Antibody substitutions against intraflagellar transport protein 25 homolog

Target, intraflagellar transport protein 25 homolog: MLDVALASAGAQVVLATSSDENFPPENIIDGSGSTFWLTTGLFPQEFIISFTNLMNINNIRLLTTNVEGLSIERSVQNEPVNFEPLTEKVLEFVEGELQSEDIQVDATTAHHLRFVIKSGFDHFISIHRVNVNGSAVH

Starting antibody Fv, numbered sequentially along each chain: VH: QVQLVQSGAEVKKPGASVKVSCKASGYTSVIYSIHWVRQAPGQGLEWMGRILFLAGEKKYAPRLQDRVTMTRDTSTSTVYMELSSLRSEDTAVYYCARRLSYRSYYWGQGTTVTVSS VL: DVVMTQSPLSLPVTLGQPASISCKSSQSLLHSDGRTYLNWFQQRPGQSPRRLIYEVSNRDSGVPDRFSGSGSGTDFTLKISRVEAEDVGVYYCMQDTPWLDTFGQGTRLEIK

Predicted starting complex, target first:
Amino acid sequence: MLDVALASAGAQVVLATSSDENFPPENIIDGSGSTFWLTTGLFPQEFIISFTNLMNINNIRLLTTNVEGLSIERSVQNEPVNFEPLTEKVLEFVEGELQSEDIQVDATTAHHLRFVIKSGFDHFISIHRVNVNGSAVH
Amino acid sequence: QVQLVQSGAEVKKPGASVKVSCKASGYTSVIYSIHWVRQAPGQGLEWMGRILFLAGEKKYAPRLQDRVTMTRDTSTSTVYMELSSLRSEDTAVYYCARRLSYRSYYWGQGTTVTVSS
Amino acid sequence: DVVMTQSPLSLPVTLGQPASISCKSSQSLLHSDGRTYLNWFQQRPGQSPRRLIYEVSNRDSGVPDRFSGSGSGTDFTLKISRVEAEDVGVYYCMQDTPWLDTFGQGTRLEIK
């Protein structure tokens, strides 16, 4: 099992609905919990991670701030289109600490994951890291 | 415990600048905002702007954007508000307030700035 | 720019009687996430402001239940069911966004 969502593994953030020049969406997948993507607009906010290939995935881990309503969708197509629901979560506010979620998915195939932040505990949220454990479908 | 400690009172002449500090202890790894609000004697509250502490991203009230600068020093957990080209109308109590979320909002003790010739 | 207008600006009240403060915004405060970011603040004489209400009707921590907020769209109300001596001060509504916050002009509550 590898983190298939790392930029060093060839993953890309192919869409983000807002961006601060100093805290861009690429920080989500750089493998560091100390860098982050900062949203700069109203909800909903979303980003899409594209893997190098179709992957079998087992779990999704997130380090975040101020995320409340979260929806995750997947696509198996070569292009990031035709997303299907995967899971929904309502995260708890954590004063002074990062939110940490470990979402188990049954053996799921995905080429792309779409993360929709429906709401937050403030006007902005940050995504420090997304880790996706999985392997290529050969 | 959340603590905001502001610098002491200032007396300035018209045309000078003032720099007020706000030390915000705790919470070094999460994103939060520091807001600045002033209140002239006998007047209401006026929002001046805010800075996101870790990010350094800023928004200023349009009326003040040409004269206000907000900065932070992450090593000392301190935020600064500088107001330039002071006028007598800038005489006020200047508050900083920390917003951890829309549910969590804490105020400093205030800093009196007096602008007189 | 969102202008927040309060009425009345001065509110003398008899102890134990209810008080009601109106706040109107120049545009709807309902945002794309379905929430309305309307706050109420209290400033007692000689003190820093304190938030009472967030998101129209939610009491902040430690705020007595005699304070309640209501409203939608452009019209909002803060009510105190039974005014106590400690309630003397100035009350402000405030709207916030990622870009700009604005306060109402304030309502001074005094005991008759």

Every structure and binding outcome here was computed rather than measured.

1. Heavy S101T with light D96E appeared inconsequential for predicted binding. Threonine, one methyl larger than serine, still rested against target Phe93 and Phe121, and the longer glutamate kept the hydrogen bond to target His123. Both conservative substitutions thus preserved their local interactions.

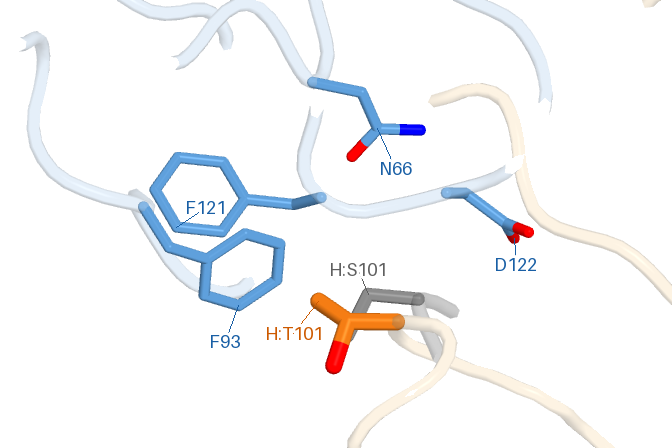
Heavy S101T near target Phe93 and Phe121, with the old side chain gray, the new one orange and target residues blue. These views use one predicted model apiece and draw its polar contacts as dashes; some don't hold up in repeat predictions, and the text doesn't count them.

2. Light S32T with light W99Y: probably a neutral change, by prediction. Light Thr32 lacked serine's hydrogen bond to the backbone of target Phe43, and light Tyr99 lost tryptophan's contact with target Leu42. The contacts did not explain why these losses were tolerated.

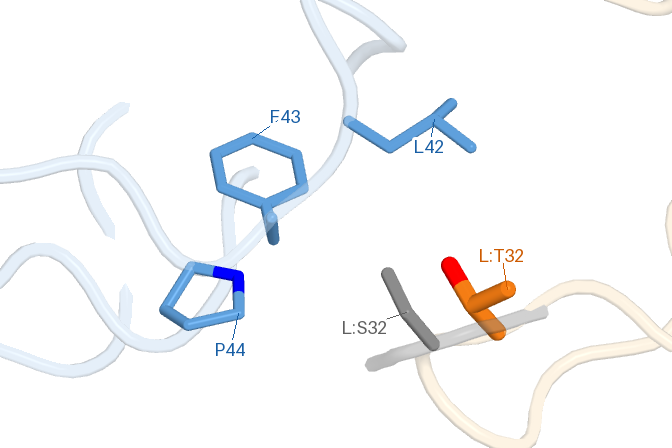
Light S32T beside target Leu42, Phe43 and Pro44.

3. As a variant of the current lead, still the starting design, heavy V30L with heavy S101V was a weaker predicted binder. Heavy Val30 had lain along target Gly96, Glu97 and Leu98, whereas leucine found no lasting contact. Heavy Val101, lacking a hydroxyl, left target Phe93 and Phe121 for Asp122 and His123. Either substitution could have spoiled the fit.

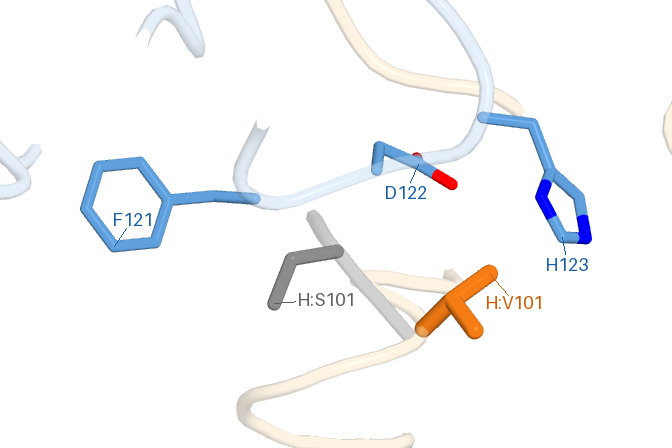
Heavy S101V near target Phe121, Asp122 and His123, with the old binder overlaid on the new pose.

4. Once heavy Y32E, light T97L and light W99V were in the sequence, predicted affinity was far lower. Of the original residues, only light Trp99 had made substantial contact, with target Leu42. The mutant could not be placed reliably on the target, so the cause remained unclear.

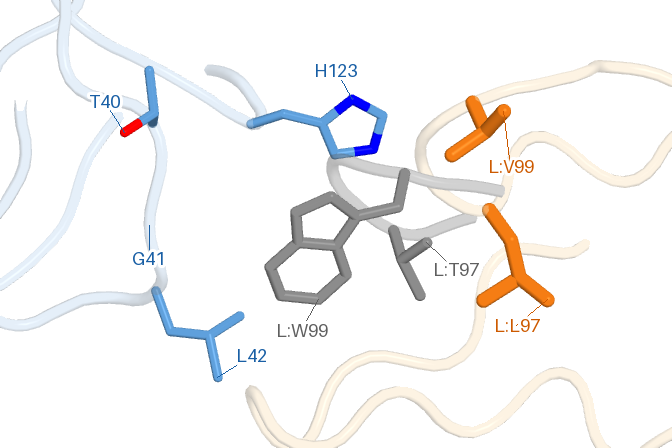
Light W99V and T97L with target Gly41, Leu42 and His123.

5. With heavy V30I, R99K, Y102H and R103K, the antibody was predicted to bind about as tightly. Heavy Lys99 kept the salt bridge to target Asp122, and heavy His102 added contact with target His123. Meanwhile, heavy Ile30 lost target Leu98, and heavy Lys103 lost the salt bridge to target Glu68. Gains and losses may have cancelled.

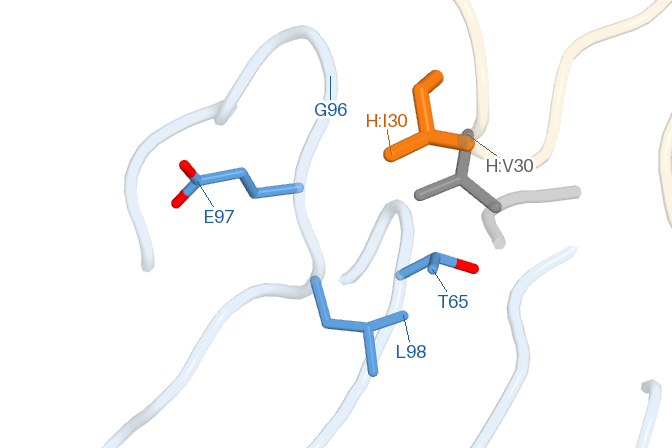
Heavy V30I near target Gly96, Glu97 and Leu98.

6. The short version for heavy Y27Q with heavy R103W: likely no change in modelled binding. Glutamine gave up tyrosine's hydrogen bond to target Glu95, while tryptophan exchanged arginine's salt bridge to target Glu68 for packing against Phe93. Neither polar interaction seemed indispensable.

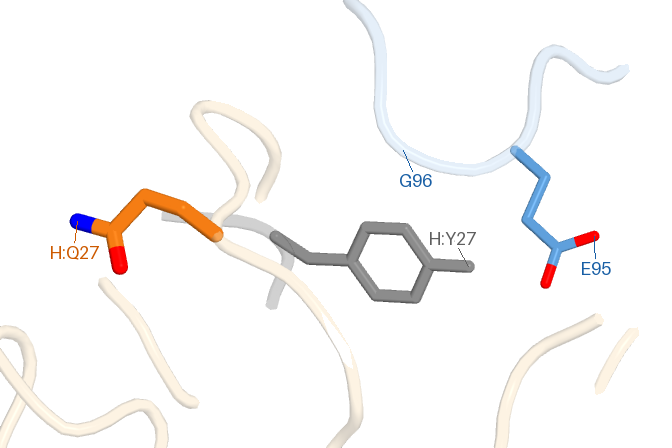
Heavy Y27Q beside target Glu95 and Gly96.

7. Heavy R99K, heavy Y102H and light T97S appeared beneficial to predicted binding, and this mutant became the current lead. In CDR-H3, heavy Lys99 still paired with target Asp122, and heavy His102 kept the backbone hydrogen bond to target Phe121 while also reaching His123. Light Ser97 made a backbone hydrogen bond to target His123, which threonine had only grazed. The two heavy substitutions had brought no net gain in mutant 5, so serine may have helped, but differing companion substitutions prevented a clean comparison.

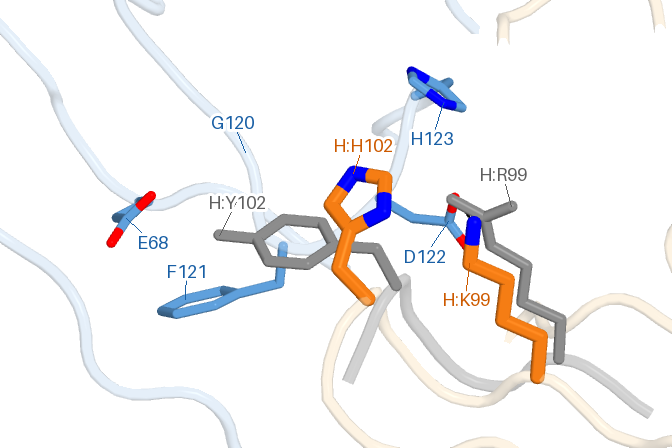
Heavy Y102H and R99K with target Phe121, Asp122 and His123.

8. Heavy I31V and L100I with light D33K and R35K: probably a much worse binder, by prediction. Three positions retained their partners, but light Lys33 lost aspartate's contact with target Phe43 and lay near target Lys118. Placing two positive charges together was a plausible cause, though it was not tested alone.

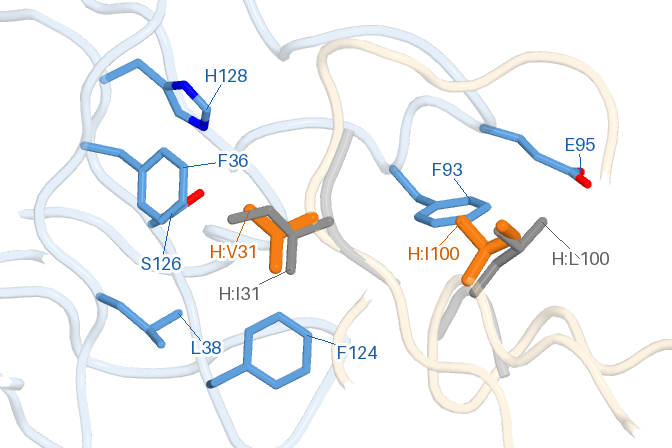
Heavy I31V and L100I with target Phe36, Phe93, Glu95 and Phe124.

9. As a variant of the current lead, heavy L52I with heavy L54F was a stronger predicted binder, and both substitutions were kept. Heavy Ile52 covered target Leu38 and Phe124 as leucine had. Heavy Leu54 had lacked a stable partner, but phenylalanine reached target Phe36, Phe124, Ser126 and His128. A broad ring probably suited this largely aromatic patch, although the two CDR-H2 substitutions were not separated.

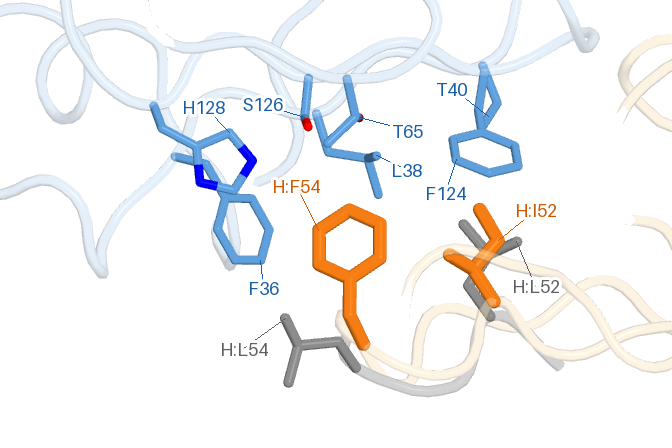
Heavy L54F and L52I with target Phe36, Leu38, Phe124 and His128.

10. Once heavy Y27H and K99Y and light S32I and D96H were in place, expected affinity was far lower. Heavy Tyr99 still touched target Asp122 but could not form a salt bridge, and light Ile32 had no hydroxyl for the backbone of target Phe43. Heavy His27 lost target Glu95. New hydrogen bonding from light His96 to target Asp122 apparently did not compensate.

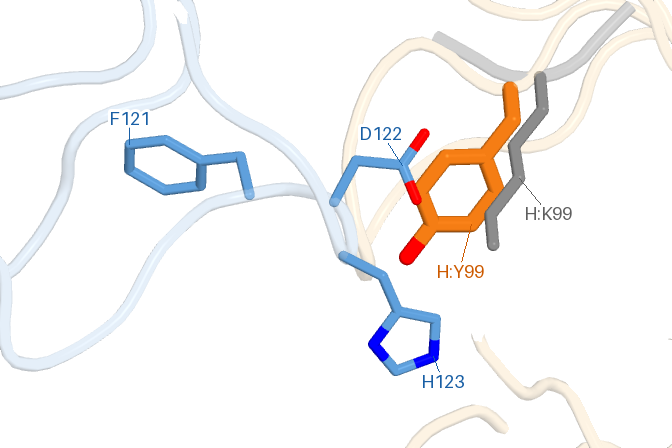
Heavy K99Y beside target Phe121, Asp122 and His123.

11. With heavy H102T, light Y37W and light W99S, the antibody was predicted to bind far less tightly. Heavy Thr102 kept the backbone bond to target Phe121 but lost the ring's packing across Phe121, Asp122 and His123, residues that the bulkier light Trp37 now touched. Light Ser99 no longer reached target Gly41 or Leu42. The whole antibody shifted, perhaps reflecting this redistribution of bulk.

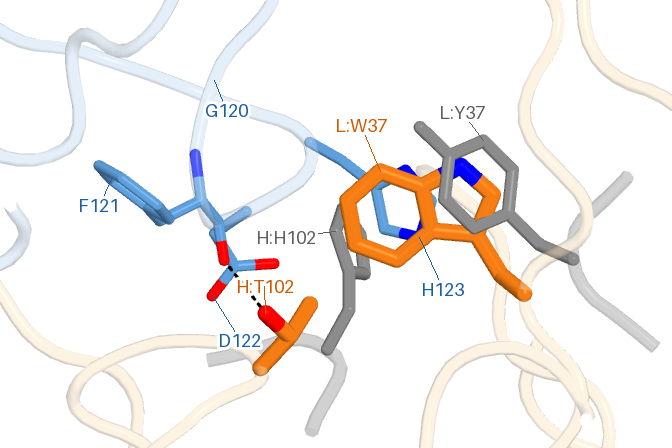
Heavy H102T and light Y37W with target Phe121, Asp122 and His123.

12. The short version for heavy Y27N, heavy S29E and light D96N: likely much worse modelled binding. The two CDR-H1 positions lost their packing against target Glu95 and Gly96, and this acidic loop may have repelled the added glutamate. Light Asn96 kept its hydrogen bond to target His123, but the neighbouring light Ser97 lost its own.

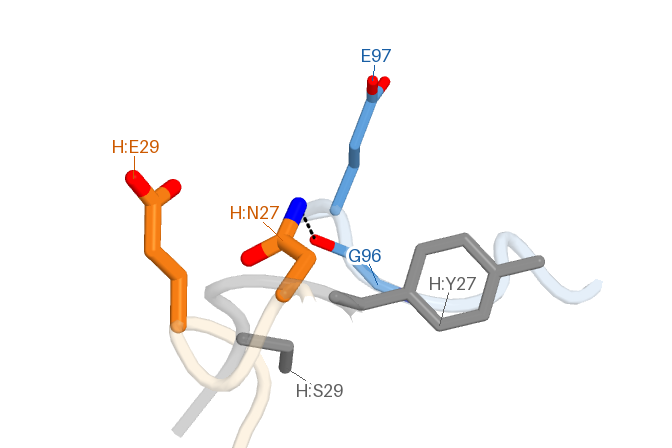
Heavy S29E and Y27N near target Gly96 and Glu97, with the old binder overlaid on the new pose.

13. Heavy I52S and K99R with light H31S and S97T appeared strongly detrimental to predicted binding. Small, polar heavy Ser52 abandoned the hydrophobic target Leu38 and Phe124, and light Thr97 lost the backbone bond to target His123. Heavy Arg99 retained its salt bridge, while light position 31 gave up only marginal contacts. The antibody also shifted, making blame hard to assign.

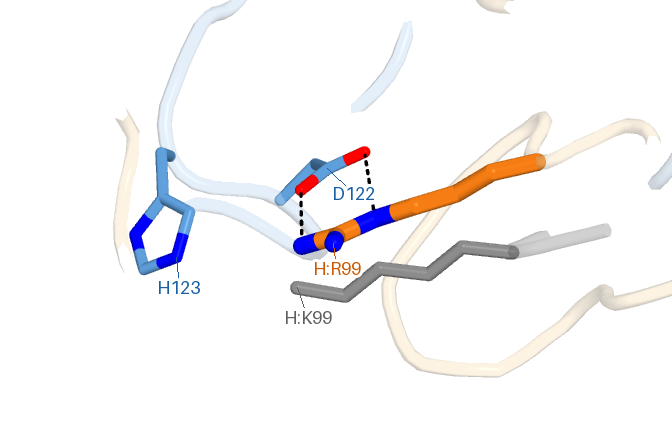
Heavy K99R beside target Asp122 and His123.

14. Heavy I31Y, E57A and S101T with light S32T: probably a better binder, by prediction, and all four were carried forward. Heavy Tyr31 added target Gly96 to isoleucine's contacts with Thr65, Glu97 and Leu98. Heavy Ala57 removed a negative charge near target Asp20, at the price of packing against Phe23 and Leu38. Both threonines preserved the serines' interactions, so wider loop coverage and reduced repulsion were the likelier explanations, though neither was isolated.

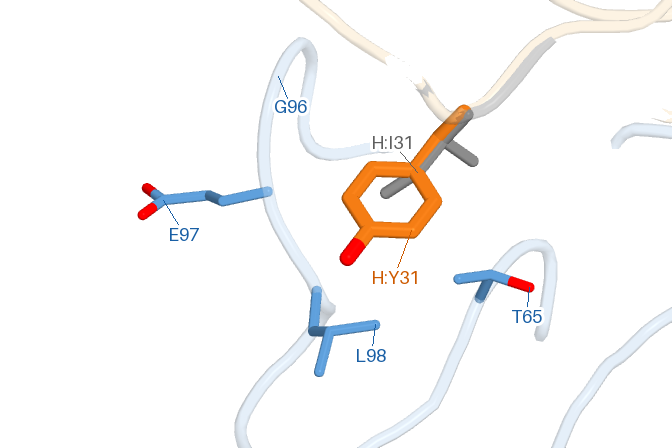
Heavy I31Y with target Thr65, Gly96, Glu97 and Leu98.

15. As a variant of the current lead, heavy H102R with light R35E and S97Y was a far weaker predicted binder. Heavy Arg102 lost histidine's hydrogen bonds and packing along target Phe121 to His123. The charge reversal at light position 35 removed the salt bridge to target Glu68, and light Tyr97 traded its bond to target His123 for contact with Leu42. Heavy Lys99 also parted from target Asp122, suggesting that the disruption had spread.

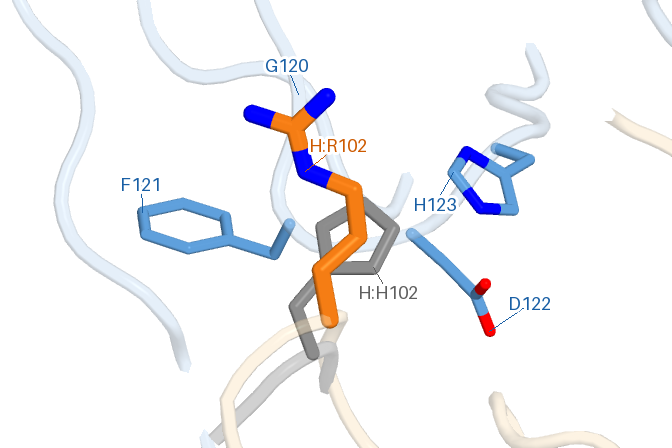
Heavy H102R near target Gly120, Phe121, Asp122 and His123.

16. Once heavy S104K and Y105L were in the sequence, computed affinity was essentially unchanged. Neither original residue had engaged the target consistently, and neither did the leucine. Heavy Lys104 formed a salt bridge to target Glu95, but heavy Tyr27 stopped packing there, which may have offset the gain.

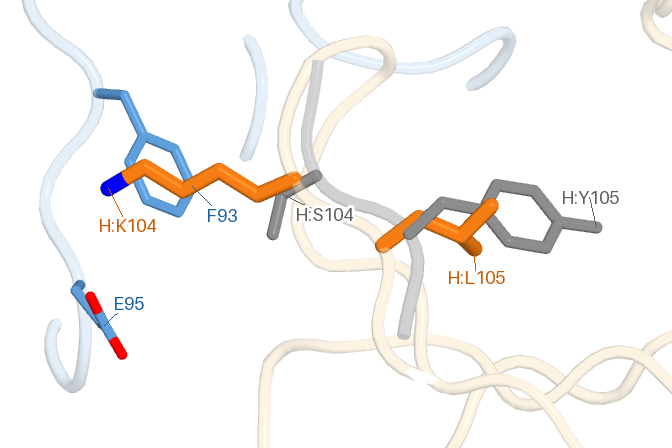
Heavy S104K and Y105L with target Phe93 and Glu95.

17. With heavy Y31L, I52L and L100I and light T32S, the antibody was expected to bind far less tightly. Heavy Leu31 left target Gly96 to Leu98 for Leu38, Ile125 and Ser126, while heavy Ile100 moved from target Glu95 to Phe93. The other two substitutions preserved their contacts, so withdrawal from the acidic loop was a plausible cause.

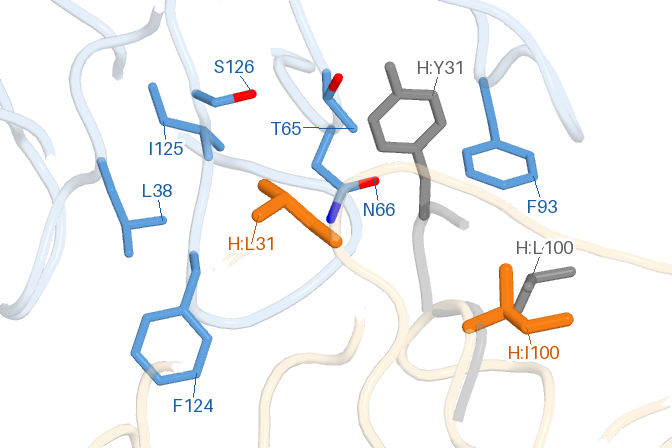
Heavy Y31L and L100I near target Leu38, Thr65 and Phe93, with the old binder overlaid on the new pose.

Mutant 14 was the best overall, with a confidently modelled interface and far better predicted binding than the start. It carried heavy I31Y, L52I, L54F, E57A, R99K, S101T and Y102H, plus light S32T and T97S.

Final sequence: VH: QVQLVQSGAEVKKPGASVKVSCKASGYTSVYYSIHWVRQAPGQGLEWMGRIIFFAGAKKYAPRLQDRVTMTRDTSTSTVYMELSSLRSEDTAVYYCARKLTHRSYYWGQGTTVTVSS VL: DVVMTQSPLSLPVTLGQPASISCKSSQSLLHTDGRTYLNWFQQRPGQSPRRLIYEVSNRDSGVPDRFSGSGSGTDFTLKISRVEAEDVGVYYCMQDSPWLDTFGQGTRLEIK

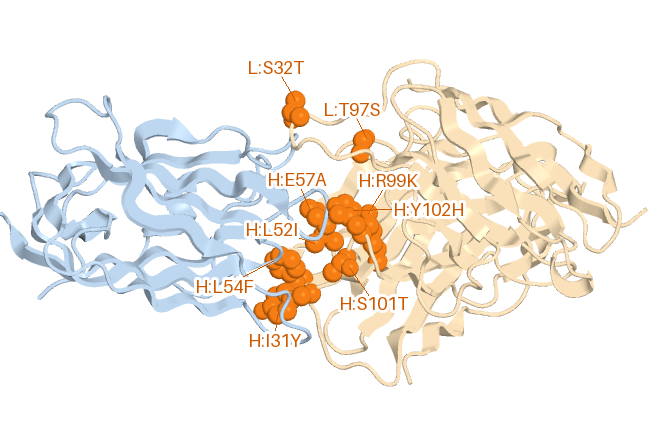
The final complex, with the target pale blue, the antibody pale orange and side chains differing from the start as orange spheres.

The predictions favored a binder that surrounded the target loop from Phe121 to Phe124. This meant a positive charge at heavy 99 for target Asp122, serine or threonine at heavy 101, and a ring such as histidine at heavy 102. Light Asp96 and Ser97 supplied hydrogen bonds to target His123.

Around that loop, they favored hydrophobic heavy Ile52 and aromatic heavy Phe54 against target Leu38 and Phe36, and heavy Tyr31 along target Gly96 to Leu98. Further preferences were a small neutral residue at heavy 57, a hydroxyl at light 32 for the backbone of target Phe43, and a positive charge at light 35 for target Glu68.

The predictions disfavored mutants that brought like charges together, as at heavy 29, light 33 and light 35, or that removed the charge at heavy 99, the ring at heavy 102 or the hydrophobic bulk at heavy 52. Because every mutant combined substitutions, each of these preferences remained an inference.